# Mutations at the interface of a nanobody and a RelE/ParE family toxin

The target was a type II toxin-antitoxin system RelE/ParE family toxin from Herbaspirillum.

Target sequence: MGLSVQQLAAVQEVLQDATHANALAALRSALPRLVCSRCDQEDMRGETPYWRGHRYALYLVDTDAHCWRVVDGPDEASGVVIVRFS

Starting nanobody, numbered sequentially along its chain: QVQLQESGGGLVQAGGSLRLSCAASGNISSRSVTGWYRQAPGKERELVAGITSGGLTMYADSVKGRFTISRDNAKNTVYLQMNSLKPEDTAVYYCAVFDPFYLDLTSDDTYWGQGTQVTVSS

All structures and effects described here were computed with a structural model and, though plausible, have not been verified by measurement.

## Side chains of the CDR loops

The first variant changed P to V at position 100 in CDR3, where the proline rested against the target's A9 and A10. This mutation decreased the predicted affinity, and the starting design remained the parent. The variant could not be placed reliably on the target. Proline restricts the backbone, so its removal may have loosened the loop.

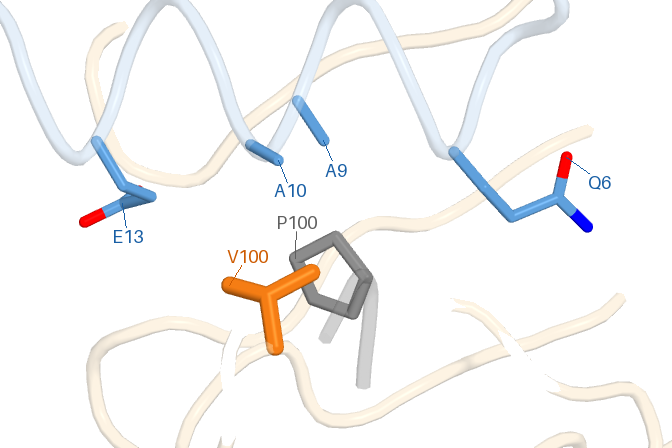
P to V at position 100 near target Q6, A9, A10 and E13, with the old side chain in gray, the new one in orange and target residues in blue, as in all close-ups. In every panel, a dashed line is a polar contact in that particular model; the text counts only contacts that most of the models share.

In CDR2, L to Y at position 56 replaced a leucine lying against the target's Q12, Y50 and W51. The computed verdict was reduced binding. No dependable arrangement of the complex emerged, and the long, rigid ring may have been difficult to accommodate beside the target's own aromatic residues.

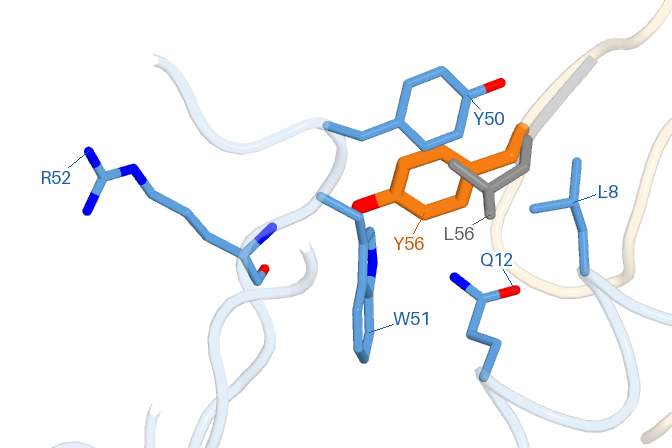
L to Y at position 56, laid onto the parent's pose, with target L8, Q12, Y50, W51 and R52.

The CDR1 mutation R to Y at position 31 removed an arginine that leaned on the target's E13. This variant was predicted to bind worse, and its position on the target was uncertain. Although no salt bridge had been modelled, a positive charge near the glutamate may have offered an attraction that tyrosine could not.

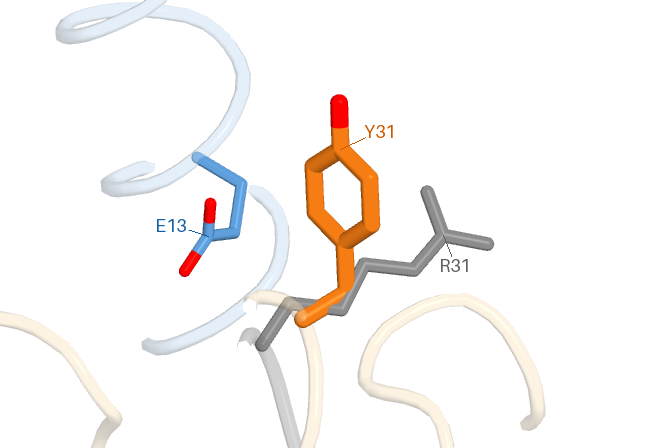
R to Y at position 31, with target E13.

With F to V at position 98, the mutation fell on a CDR3 ring covering the target's V5 and Q6. Binding was expected to decrease relative to the parent. The model did not settle on a binding mode, but valine was probably too short to cover the same stretch of helix.

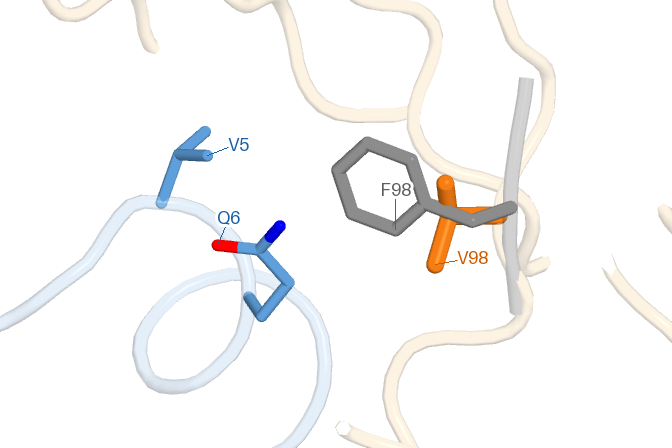
F to V at position 98, with target V5 and Q6.

The next variant combined T to S at position 57 with F to Y at position 98. The threonine's backbone had hydrogen-bonded to the target's Y50, while the phenylalanine lay over V5 and Q6. In silico, affinity declined relative to the parent, and no trustworthy complex was obtained. Both mutations were conservative, one removing a methyl group and the other adding a hydroxyl, and their effects could not be separated.

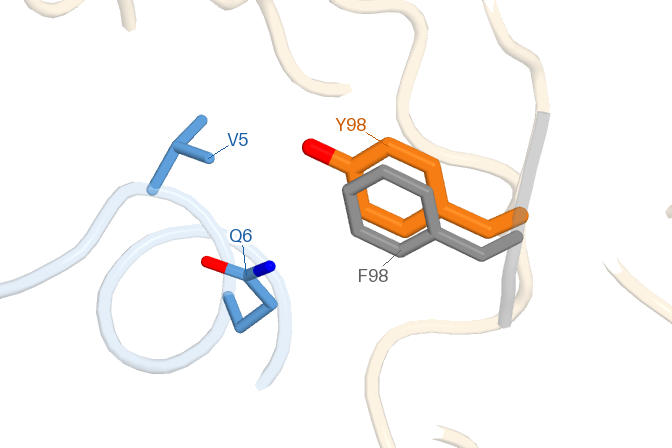
F to Y at position 98, with target V5 and Q6.

L to V at position 56 shortened the leucine that met the target's Q12, Y50 and W51. Compared with the parent, it produced looser predicted binding, again without a well-defined placement. Since both a larger and a smaller residue had fared worse, size alone was an unlikely explanation. Valine branches next to the backbone, which may have suited this part of the loop poorly.

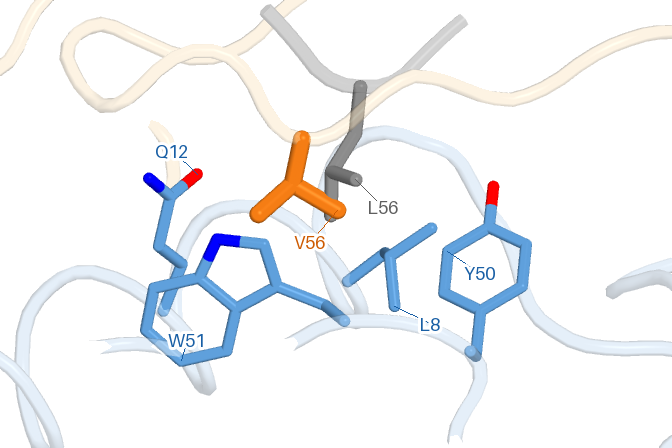
L to V at position 56, with target L8, Q12, Y50 and W51.

## Around the target helix from Q6 to Q16

L to G at position 103 removed a CDR3 side chain that pressed against the target's Q6. The change increased the predicted affinity, and this variant became the parent. The backbone of G103 now formed a hydrogen bond with Q6, as did that of the binder's P100. Glycine's small size and flexibility probably let the main chain approach the glutamine, whose amide was better served by polar partners than by leucine.

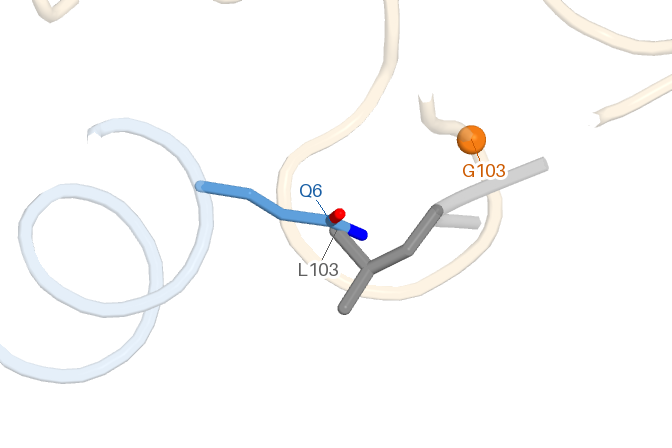
L to G at position 103, with target Q6.

G to Y at position 54 added a side chain in CDR2, where the parent's glycine only grazed the target's Q12. The modelled verdict was improved binding, and the mutation was carried forward. The tyrosine lay against the target's Q12, E13, Q16 and W51, apparently occupying a surface between the helix and the neighbouring strand that glycine had left uncovered.

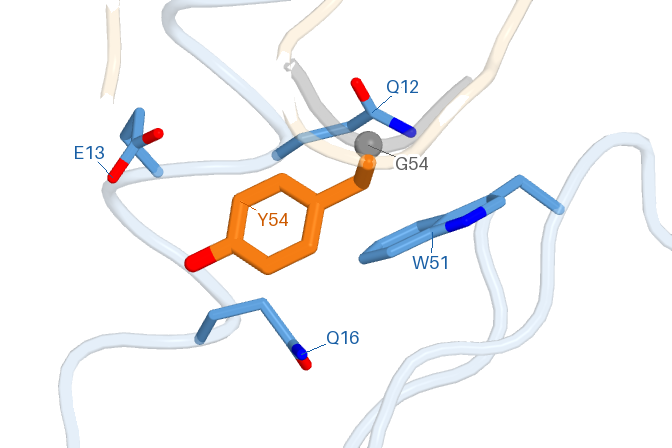
G to Y at position 54, with target Q12, E13, Q16 and W51.

Two CDR3 mutations were then combined, Y to L at position 102 and S to D at position 107. The tyrosine's backbone had hydrogen-bonded to the target's Q6, whereas the serine had no lasting contact. The variant was predicted to bind worse and was set aside. L102 merely brushed Q6, and D107 also stayed clear of the target. The lost hydrogen bond may have mattered, although an effect of the added charge could not be excluded.

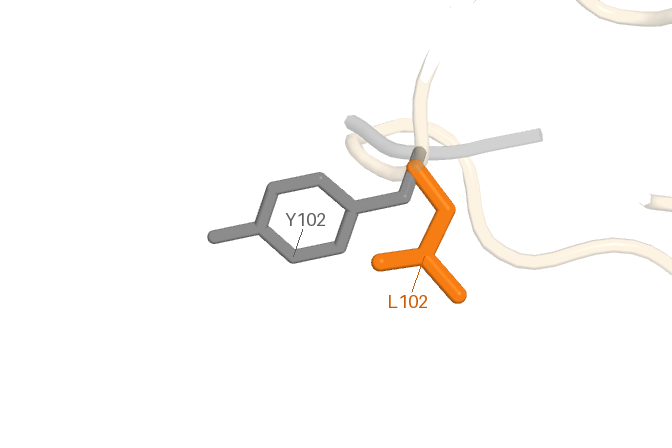
Y to L at position 102, with no target residue close enough to be drawn.

P to V at position 100 was made again in the current parent, where the proline contacted the target's A9 and A10 and also bonded to Q6 through its backbone. Binding was expected to fall far below that of the parent. The variant had no reliable orientation on the target, consistent with proline holding CDR3 in a shape that supported these contacts.

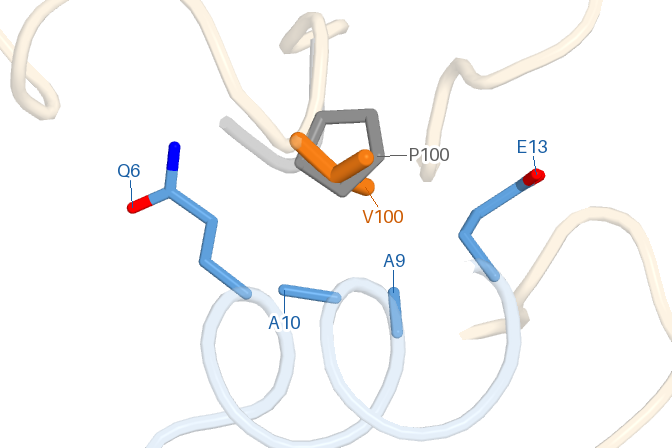
P to V at position 100, with target Q6, A9, A10 and E13.

## CDR2 and CDR3 along the helix and adjacent strand

One variant joined L to G at position 56 with M to V at position 58. The leucine had lain against the target's Q12, Y50 and W51, and the methionine against S4, V5 and P74. In silico, affinity improved over the parent, and both mutations were retained. G56 only skimmed the target's L8, Q12 and Y50, while V58 kept V5 and P74.

Elsewhere, the binder's T52 reached L8, Y54 hydrogen-bonded to E13, and T57 recovered its backbone bond to Y50. The hydrogen bonds from the binder's S53 to E13 and from its D99 backbone to Q6 were lost. The smaller residues may have let CDR2 seat differently, with glycine giving a backbone freedom that valine at 56 had not, but neither mutation could be credited alone.

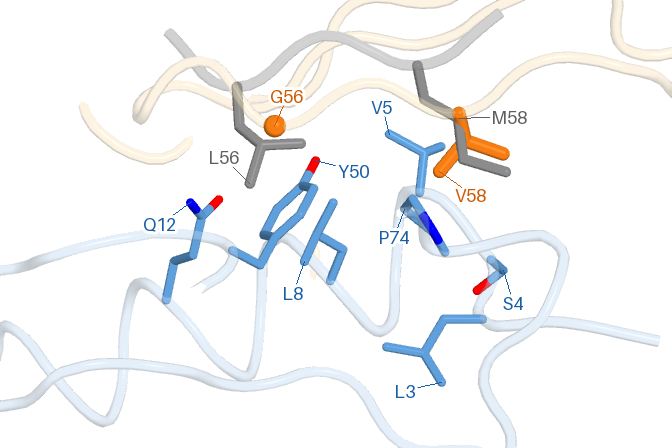
L to G at position 56 and M to V at position 58, with target L3, S4, V5, L8, Q12, Y50 and P74.

F to Y at position 101 was paired with Y to L at position 102. F101 had rested on the target's A10, E13 and V14, while Y102 made only marginal contact with Q6. Compared with the parent, the pair produced much looser predicted binding. Y101 retained only E13 and L102 had no persistent contact, although the binder's Y54 gained a backbone bond to the target's W51. The added hydroxyl may have drawn the ring away from the nonpolar A10 and V14, but L102 had also appeared in an earlier unfavorable variant and could have contributed.

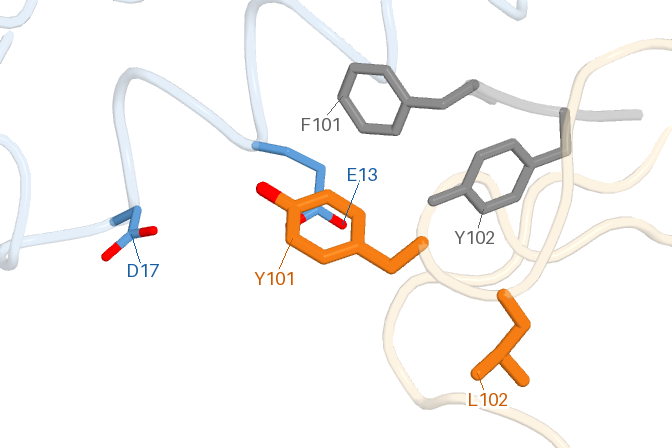
F to Y at position 101 and Y to L at position 102, with the parent laid onto the new pose and target E13 and D17 drawn.

V to F at position 33 and T to V at position 57 were introduced together. The CDR1 valine had touched the target's V5, and the threonine supplied the backbone bond to Y50. These changes greatly decreased the predicted affinity and left the complex poorly defined. A phenyl ring may have crowded the helix, or the threonine hydroxyl may have helped to shape CDR2.

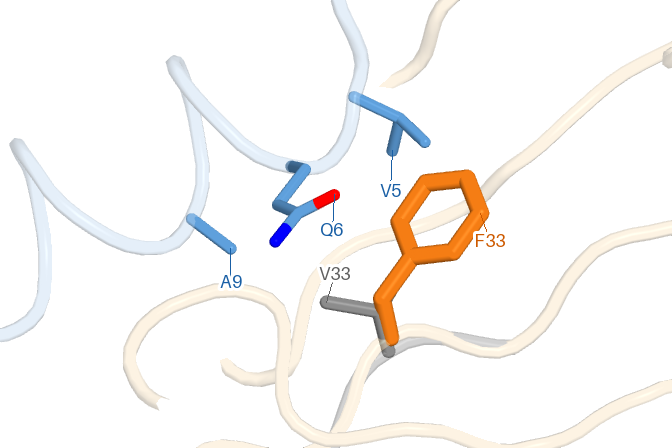
V to F at position 33, laid onto the parent's pose, with target V5, Q6 and A9.

P to V at position 100 was next applied to this parent, whose proline still bonded to the target's Q6 and lay against A9 and A10. The computed verdict was sharply reduced binding. This time the contacts could be examined. V100 touched Q6, A9 and A10 but lacked the backbone bond, and the neighbouring F101 lost the target's E13 and V14. The binder's Y54 gained a backbone bond to W51, evidently without compensating. Valine could thus cover the same site, suggesting that proline mattered chiefly for positioning the loop.

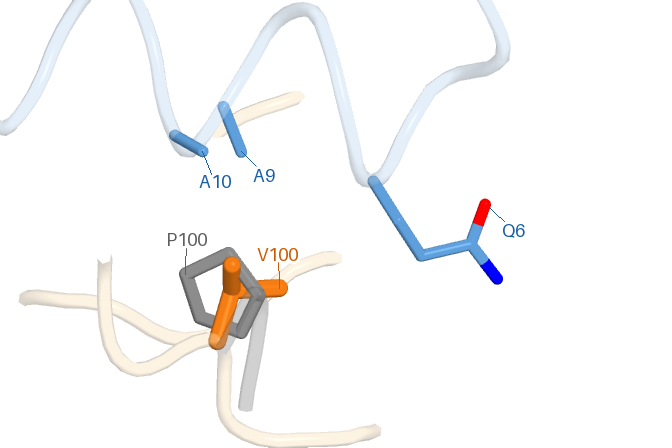
P to V at position 100, with target Q6, A9 and A10.

G to F at position 56 was combined with F to N at position 98. The glycine had lightly touched the target's L8, Q12 and Y50, and the phenylalanine had covered Q6. This variant was predicted to bind far worse and could not be positioned with any certainty. Either mutation might have been responsible, as both an aromatic residue at 56 and loss of the ring at 98 had been unfavorable on their own.

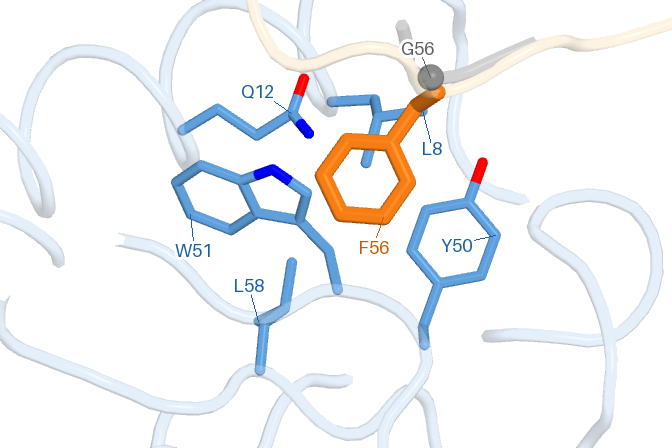
G to F at position 56, laid onto the parent's pose, with target L8, Q12, Y50, W51 and L58.

Y to Q at position 54 replaced a ring that contacted the target's Q12, E13, Q16 and W51 and hydrogen-bonded to E13. Binding was expected to increase relative to the parent, and the mutation was kept. Q54 lay against Q12, Q16 and W51, hydrogen-bonded to E13 and Q16, and formed a backbone bond to W51. The binder's S53 also regained its bond to E13. Glutamine probably preserved the coverage that tyrosine had introduced, while its flexible amide better matched this largely polar surface.

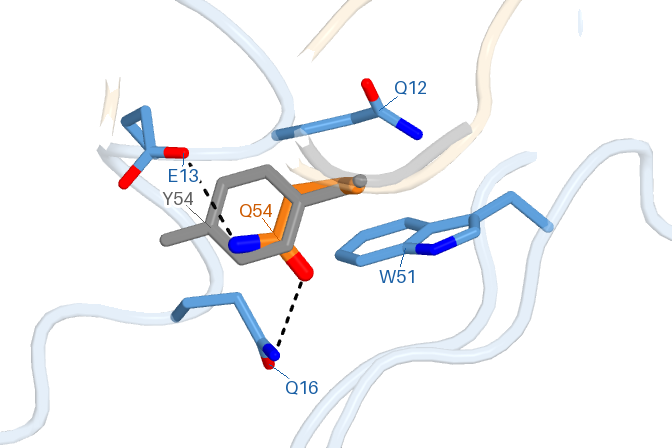
Y to Q at position 54, with target Q12, E13, Q16 and W51.

## Requirements of the target surface

This last variant was the best design overall, with a confidently modelled interface and far better predicted binding than the start. It carried G to Q at position 54, L to G at position 56, M to V at position 58 and L to G at position 103.

Final sequence: QVQLQESGGGLVQAGGSLRLSCAASGNISSRSVTGWYRQAPGKERELVAGITSQGGTVYADSVKGRFTISRDNAKNTVYLQMNSLKPEDTAVYYCAVFDPFYGDLTSDDTYWGQGTQVTVSS

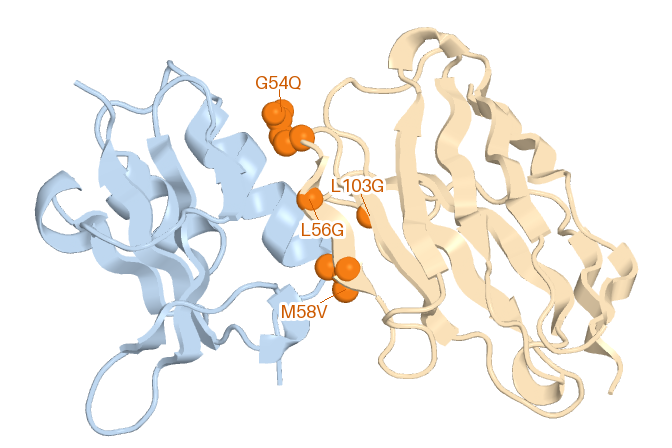
The whole final complex, with the target in pale blue, the binder in pale orange and side chains that differ from the start as orange spheres.

The predictions favored a binder that followed the target helix from V5 to Q16 and extended onto Y50 and W51. In CDR3, this meant phenylalanine at 98 against the target's Q6, a rigid proline at 100 over A9 and A10, and a nonpolar ring at 101 against A10, E13 and V14. Glycine at 103 appeared to open the way for backbone hydrogen bonds to Q6.

In CDR2, the favored residues were polar where they met the target's Q12, E13 and Q16, with glutamine at 54 supported by T52 and S53. Glycine at 56 and valine at 58 were favored as a pair, flanking the backbone bond from T57 to the target's Y50. In CDR1, arginine was preferred to tyrosine beside the target's E13, and a compact V33 met V5. The framework's K64 formed a salt bridge with the target's D75, while the binder's D61, a like charge nearby, was never varied.

The predictions argued against valine at 98 or 100 and against aromatic or valine side chains at 56. Phenylalanine at 33, tyrosine at 101 and replacements at 57 or 102 also warranted caution, although these were seen only in combination with other mutations.